Side-chain swaps in a nanobody against a bacterial DUF3892 domain

The nanobody covered a surface of a bacterial DUF3892 domain-containing protein formed by strands near the N-terminus, an adjoining loop and strands from later in the chain. All structures were computed, and every reported effect rests on a modelled assessment of the interface rather than a measurement.

Target sequence: MAKIQKISLPNGETVEAEDIEITQTSEHWNQYLLEDGSLIKVKLVASKIVRVLDRYDHAGNPIYLVNSSNVIAVDSPDHLKRK

Starting nanobody sequence: QVQLVESGGGLVQAGDSLRLSCAASGRTSSIEAMAWFRQAPGKEREFVAAIKWSSGTTYYADSVRGRFTISKDNAKNTVNLRMNSLKSEDTAIYYCAASNDNDWWVNTNDDEWDYWGQGTQVTVSS

This is the structural model for those sequences.
Amino acid sequence: MAKIQKISLPNGETVEAEDIEITQTSEHWNQYLLEDGSLIKVKLVASKIVRVLDRYDHAGNPIYLVNSSNVIAVDSPDHLKRK
Amino acid sequence: QVQLVESGGGLVQAGDSLRLSCAASGRTSSIEAMAWFRQAPGKEREFVAAIKWSSGTTYYADSVRGRFTISKDNAKNTVNLRMNSLKSEDTAIYYCAASNDNDWWVNTNDDEWDYWGQGTQVTVSS
């Protein structure tokens, strides 16, 4: 049985939520080629998802809070790298 | 291991102000948030306020919003709680807590916090 968490939000609201385990992921690198020839890759990674109890959007879906971060990789031309 | 030490507690009269401080030491680089909880006699320990270390975002229980202010001093690894307009209901042992949890929200359940101080008594007389 998932643990019910009491969560305080930056807007001052307090909600009760259930930690929902991520069972599958499909993560993709977004690639950005810069004018200097460098390729920047960015991937968004979700680390925790909680479902807010008894709260729903206008379409009737439950409200979720998602904690995420960006992972960045850089591939630069040799002439830009530190010797 | 992180050690937390509270200070600044005492006996005051209703309407007074008081400032609590919590100093963190040890392996403090893992700390993502710090908070104050309090426990009145015969009651469960309850959330008071928290601050995210990196962003400085603050969180308050409804019972203290507008009267208490949490702040941090990065150079000293300390968090402070300024308590204004104190009431007899604020009488409690105040505990400093710290967490490694990097969520953008704050969990107010006390069993979700990793490190705890020993507490400092605040007594508000009428």
């Amino acid at each position: 049985m998932a643990k019910i968490q009491k969560i305080s939000l930056p807007n001052g609201e307090t909600v009760e939520a259930e930690d929902i385990e991520i069972t599958q992921t499909s993560e993709h690198w977004n690639q950005y080629l810069l004018e200097d020839g460098s390729l920047i890759k960015v991937k968004l990674v979700a680390s925790k998802i909680v479902r807010v109890l008894d709260r729903y959007d206008h379409a009737g879906n439950p409200i979720y809070l998602v904690n995420s971060s960006n992972v960045i990789a850089v591939d630069s031309p040799d002439h830009l790298k530190r010797k | 291991q992180v050690q937390l030490v509270e200070s600044g507690g005492g006996l005051v009269q209703a309407g007074d102000s008081l400032r609590l401080s919590c100093a963190a030491s040890g392996r403090t680089s893992s700390i993502e948030a710090m908070a104050w909880f309090r426990q009145a006699p015969g009651k469960e320990r309850e959330f008071v306020a928290a601050i995210k270390w990196s962003s400085g975002t603050t969180y308050y229980a409804d019972s203290v919003r507008g009267r208490f202010t949490i702040s941090k001093d990065n150079a000293k690894n300390t968090v402070n709680l300024r308590m204004n307009s104190l009431k007899s209901e604020d009488t409690a042992i105040y505990y400093c807590a710290a967490s490694n949890d990097n969520d953008w929200w704050v969990n107010t359940n006390d069993d979700e916090w990793d490190y705890w101080g020993q507490g400092t008594q605040v007594t508000v007389s009428s």

Residues are numbered sequentially along each chain, not by an antibody scheme, and every swap was in the binder. At the start, binder CDR3 residues V106 and T108 made backbone hydrogen bonds with target S8 and K6. Binder W104 lay against target L9, P10, L65 and N67, and W105 against target I7, K48, V50 and L65 to N67. Binder D103 formed a salt bridge with target K48, as did D111 and E112 with target K3. In CDR2, T57 and Y59 met target P10. This nanobody was the initial running best.

1. Y59->P, D103->S, V106->F and N107->I were together predicted to impair binding severely. The design could not be placed reliably, so its contacts were unknown. The swaps removed the aromatic ring beside target S8 to P10, the charge paired with target K48 and the amide bonded to target Q5; any of these losses could have contributed.

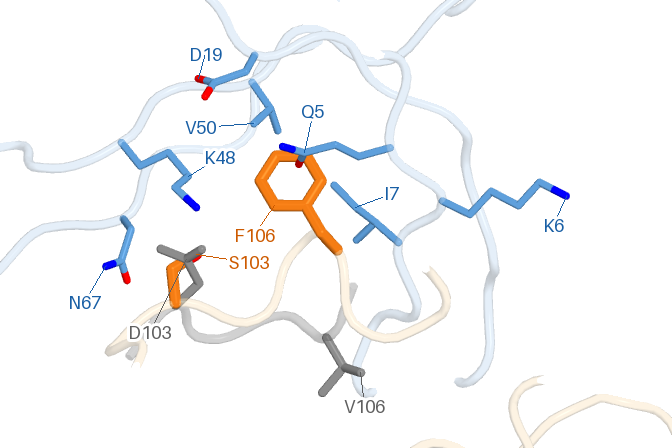
V106->F and D103->S overlaid on the earlier pose near target Q5, I7, K48 and N67, with old side chains gray, new ones orange and target residues blue. Throughout, dashed lines are the polar contacts of just the one model drawn; the discussion ignores those that don't recur across predictions.

2. With W105->Y, V106->L and N107->I, predicted binding was greatly reduced, and no dependable pose emerged. Tyrosine is smaller and more polar than tryptophan and may have covered target I7, V50 and L65 less well, although the neighboring swaps could also have been responsible.

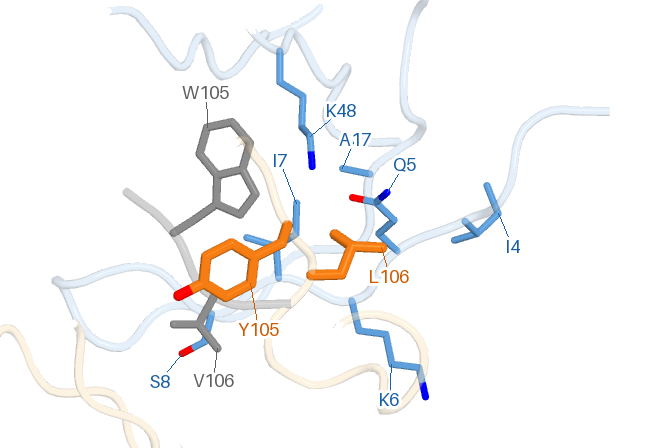
W105->Y and V106->L overlaid on the earlier pose near target K6, I7, S8 and K48.

3. The combination of W104->F, V106->L and N107->I was predicted to be very harmful. Its placement was uncertain. W104 had hydrogen-bonded to the backbone of target V66, and a phenylalanine side chain has no donor for such a bond. N107->I was common to designs 1 to 3, so it also remained suspect.

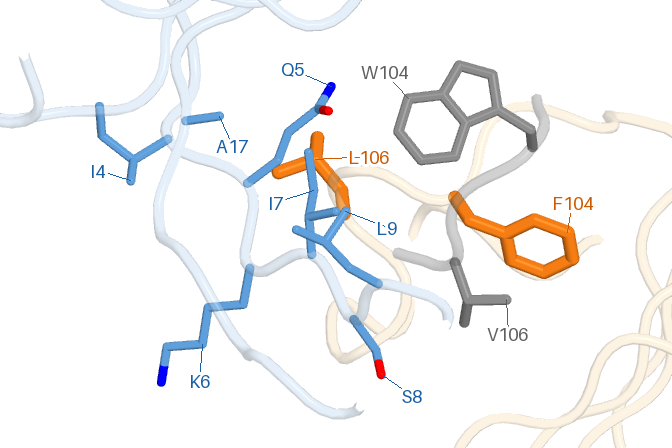
W104->F and V106->L overlaid on the earlier pose near target I7, S8 and L9.

4. W104->F, W105->S, N109->Q and E112->Q were predicted to destabilize the complex strongly, leaving its geometry unresolved. Replacing both tryptophans removed much of the loop's nonpolar surface. The design also lengthened the residue bonded to the backbone of target K6 and neutralized a partner of target K3.

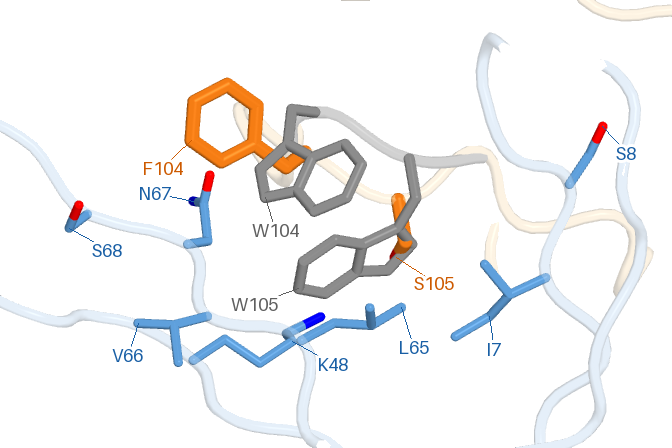
W105->S and W104->F overlaid on the earlier pose near target I7, K48, L65 and N67.

5. After D101->Y and T108->H, predicted binding was essentially unchanged, and neither swap was kept. D101 had only grazed target K48, and tyrosine found no steady partner. H108 retained the backbone pairing with target K6, leaned on K6 and I7, and hydrogen-bonded to S8. Binder N107 also reached target I7. These gains may have been offset by D103 no longer resting against target K48 and N109 losing its bond to the K6 backbone.

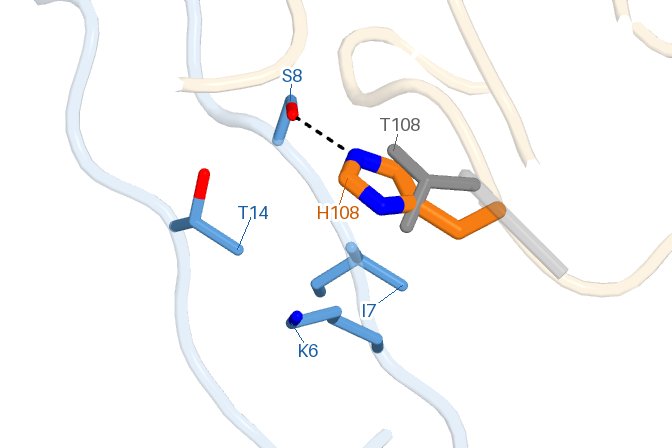
T108->H beside target K6, I7, S8 and T14.

6. D103->E and V106->I were predicted to improve binding, and this design became the running best. The longer glutamate kept the salt bridge to target K48 and the contact with N67, but not the hydrogen bond to N67. Isoleucine preserved the backbone bond to target S8 and added packing against it. Like valine, it is beta-branched and suits an extended strand, though the gain could not be assigned to either swap alone.

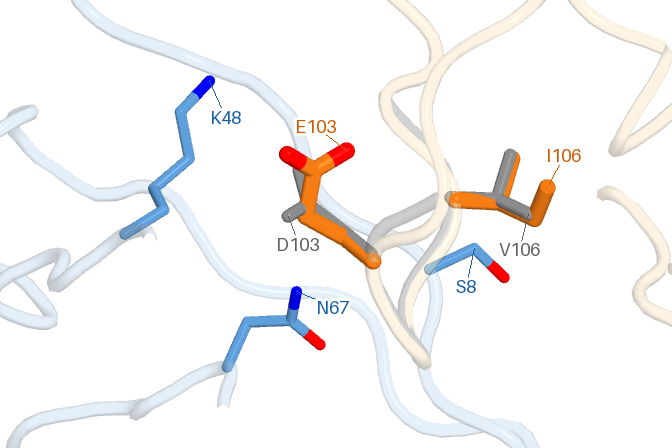
D103->E and V106->I with target S8, K48 and N67.

7. The design carrying Y59->N, W104->K and I106->R was predicted to bind far more weakly. No trustworthy pose was obtained. It stripped away both aromatic rings that had met target L9 and P10 and added positive charge toward a lysine-bearing surface, plausibly a poor match on both grounds.

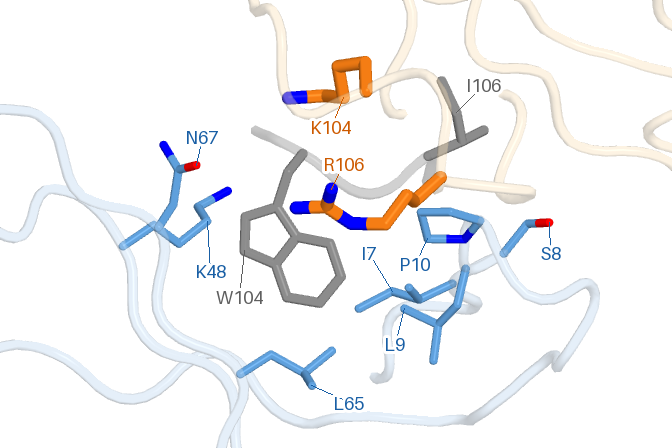
W104->K and I106->R overlaid on the earlier pose near target S8, L9, P10 and L65.

8. Predicted binding was improved by Y59->F, D101->S and N109->D, which all entered the running best. F59 covered target S8, L9 and P10 as tyrosine had, suggesting that the hydroxyl was dispensable. Position 101 stayed out of steady contact. D109 kept the packing and backbone hydrogen bond at target K6, and its charge may have complemented that lysine. The contacts did not explain the gain: binder E103 even lost its salt bridge, and I106 its packing against target S8.

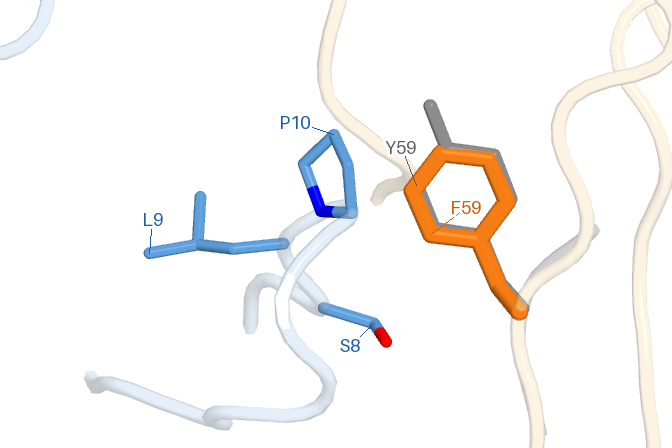
Y59->F against target S8, L9 and P10.

9. F59->L, N102->P and N107->Y were predicted to be highly harmful, and the binder's position became uncertain. Leucine removed the flat ring beside target P10. Proline eliminated the amide that had hydrogen-bonded to target N67 and may have distorted CDR3, while tyrosine put a bulky ring where asparagine had bonded to target Q5.

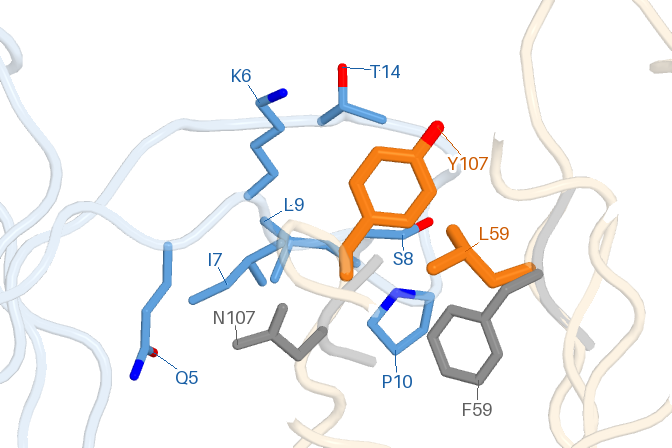
F59->L and N107->Y overlaid on the earlier pose near target Q5, S8, L9 and P10.

10. W105->T, T108->Y and D109->W greatly reduced predicted binding and gave no credible arrangement. Threonine was probably too small to span target I7, K48, V50 and L65 as tryptophan had. Adjacent large rings might also have crowded target K6.

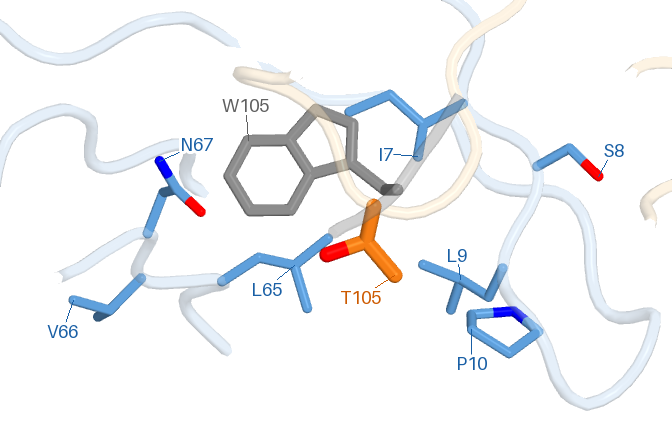
W105->T overlaid on the earlier pose near target I7, L65, V66 and N67.

11. E103->Y, T108->K and D111->N were predicted to impair binding. Y103 still lay against target K48 and N67. K108 kept the backbone pairing with target K6, touched K6, S8 and T14, and hydrogen-bonded to T14. However, N111 only brushed target K3 where aspartate had formed a salt bridge, and binder T57 and N102 lost their links to target P10 and N67. Removing acids while adding a lysine may have worked against the target's positive charges.

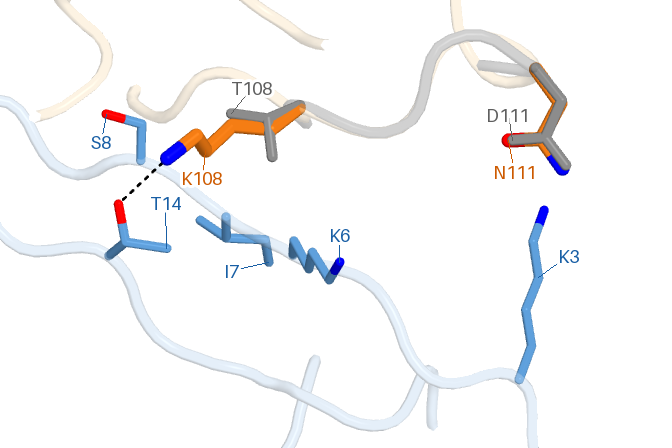
T108->K and D111->N with target K3, K6, S8 and T14.

12. With W105->I, T108->D and D109->E, the complex was predicted to be strongly destabilized, and its pose was indeterminate. Isoleucine kept position 105 nonpolar but lacked the broad indole face. Aspartate also favors strands less than threonine does and might have disturbed the pairing with target K6. Extra negative charge did not compensate.

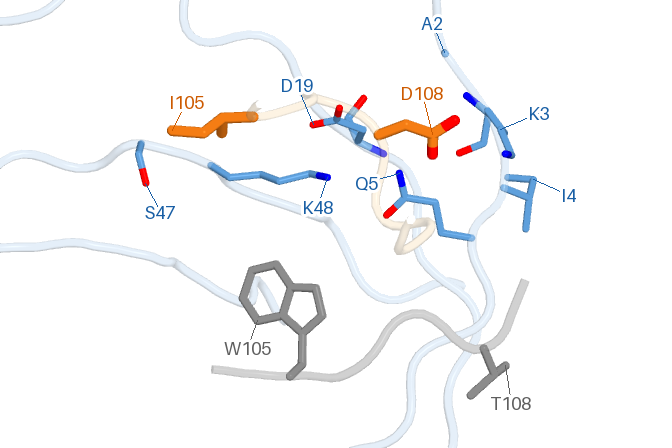
W105->I and T108->D overlaid on the earlier pose near target K3, Q5 and K48.

13. E103->N, N107->W and E112->G were predicted to weaken binding markedly. W107 spread from target Q5 onto I7, K48, V50 and N67, a patch already used by binder W105. N103 left target K48 and bonded to N67 and the S68 backbone, and binder S101 and N102 formed new bonds nearby. Meanwhile, binder W104 lost its hydrogen bonds to target V66 and N67, and G112 gave up the K3 salt bridge. The new contacts apparently came at the expense of more useful ones.

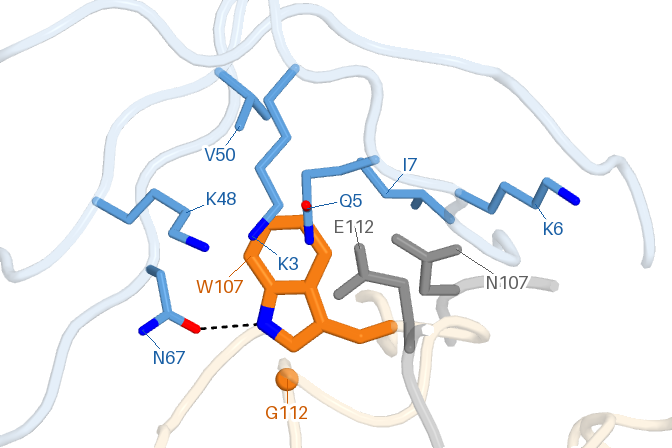
N107->W and E112->G with target K3, Q5, I7, K48, V50 and N67.

14. For I106->K, D109->L and E112->R, predicted binding was sharply reduced, with no reliable placement. The swaps removed the acid beside target K6, reversed the charge facing target K3 and added a lysine next to target S8. Electrostatic repulsion was a plausible cause, since both tryptophans remained.

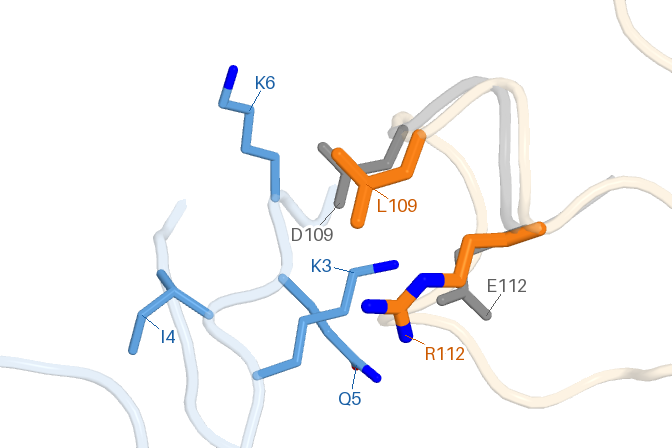
E112->R and D109->L overlaid on the earlier pose near target K3, Q5 and K6.

15. W53->R, T57->I, N107->V and T108->I were predicted to be helpful, and the design replaced the running best. V107 traded a hydrogen bond to target Q5 for packing against it. I108 kept the backbone pairing with target K6 and rested against that residue, losing threonine's additional hydrogen bond. These nonpolar, beta-branched residues may have steadied the strand, although neither was tested alone. Position 53 made no steady contact before or after, and I57 touched target P10 more lightly than threonine had.

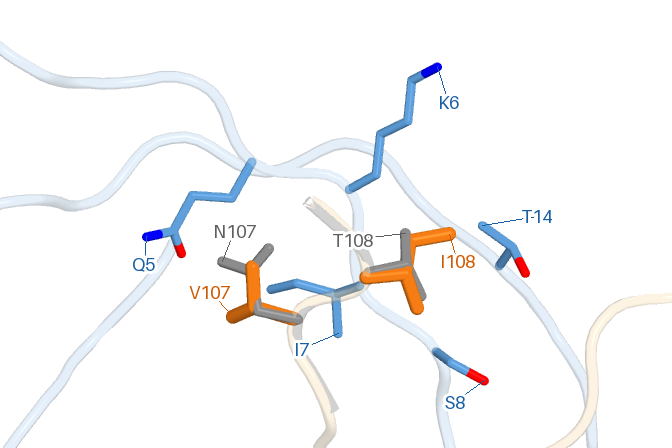
T108->I and N107->V with target Q5, K6, I7 and S8.

16. I57->V and W105->L were predicted to impair binding severely, leaving the pose in doubt. I57 had scarcely reached target P10, so the tryptophan swap was the likelier cause. Leucine probably could not cover the area from target I7 across to N67.

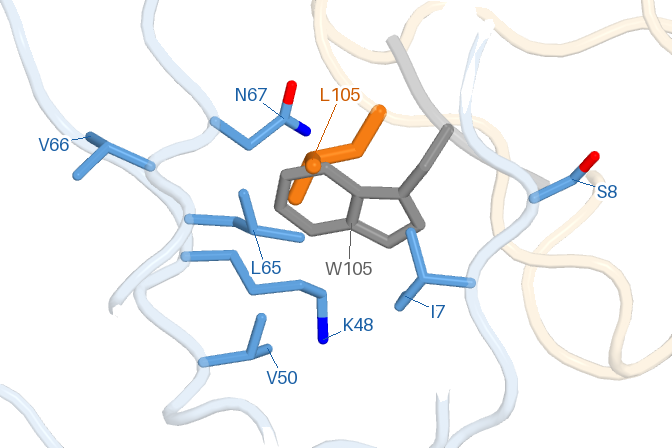
W105->L near target I7, K48, V50, L65 and N67.

17. The design with F59->Y, W104->I, W105->V and D109->N was predicted to bind much more weakly and could not be positioned with confidence. Y59 and N109 had both been compatible with the starting pose. Suspicion therefore fell on the smaller aliphatic residues, which lacked the tryptophans' reach around target L65 to N67.

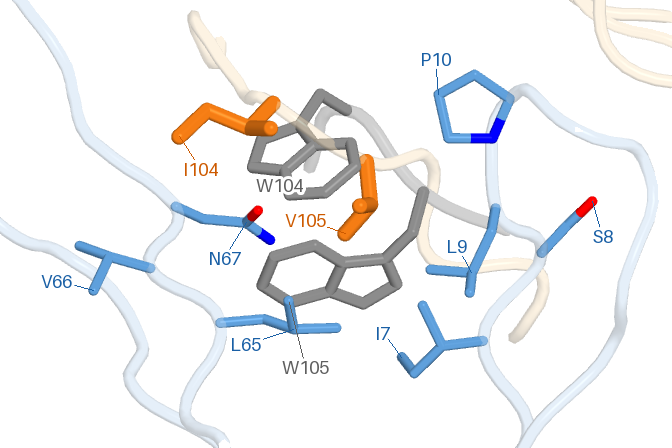
W105->V and W104->I near target I7, L9, P10, L65 and N67.

18. W105->Y and I108->W were predicted to destabilize the complex greatly, and no convincing pose was found. As in design 2, tyrosine may have been an inadequate substitute over target I7, V50 and L65. The added bulk beside target K6 was an alternative explanation.

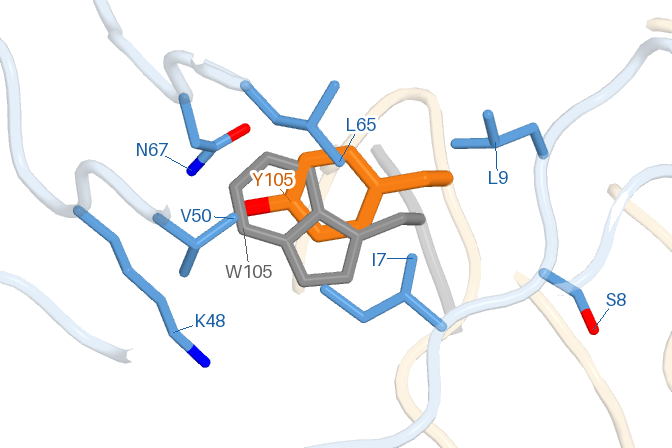
W105->Y near target I7, K48, V50 and L65.

19. I57->M and W104->R were predicted to be very harmful. R104 only skimmed target V66 and N67, losing the tryptophan's hydrogen bonds to them and its cover of L9, P10 and L65. M57 settled against target P10, and binder R65 and I108 gained packing against target G12 and S8. Those gains apparently could not replace the indole.

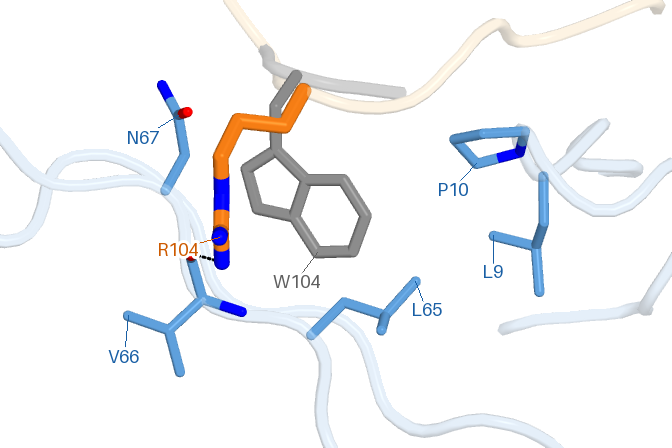
W104->R with target L9, P10, L65, V66 and N67.

Design 15 was the best overall, with predicted binding greatly improved over the start and an interface modelled with moderate confidence. It carried W53->R, T57->I, Y59->F, D101->S, D103->E, V106->I, N107->V, T108->I and N109->D, and the salt bridge from E103 to target K48 was present again.

Final nanobody sequence: QVQLVESGGGLVQAGDSLRLSCAASGRTSSIEAMAWFRQAPGKEREFVAAIKRSSGITFYADSVRGRFTISKDNAKNTVNLRMNSLKSEDTAIYYCAASNSNEWWIVIDDDEWDYWGQGTQVTVSS

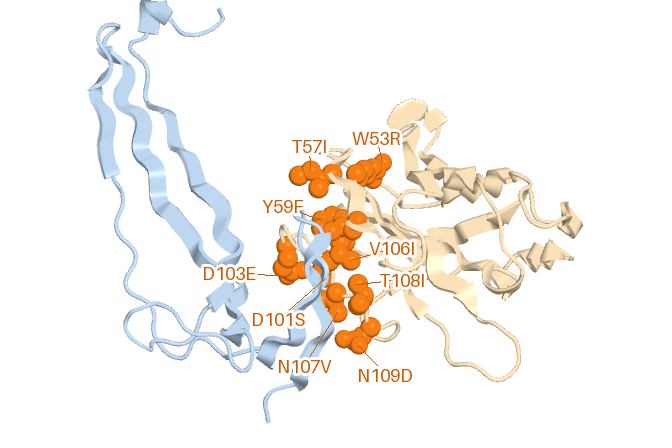
The whole final complex, with the target pale blue, the binder pale orange and side chains that differ from the start as orange spheres.

For this target, the predictions favored tryptophan at binder positions 104 and 105, covering target L9, P10, I7, V50 and L65 to N67. Every design that replaced either fared far worse, though always with other swaps present. They also favored nonpolar, beta-branched residues at binder 106 to 108, with backbone pairing to target S8 and K6, and acids at binder 103, 109, 111 and 112, near target K48, K6 and K3. An aromatic ring at binder 59 against target P10 completed the interface, along with hydrogen bonds from binder N102 to target N67 and from framework R65 to the target G12 backbone. The changes to avoid, judging from the predictions for combined swaps, were smaller or charged substitutes for the tryptophans, large rings at 107, loss of the acids facing target K3, and added positive charge along the contacting stretch of CDR3.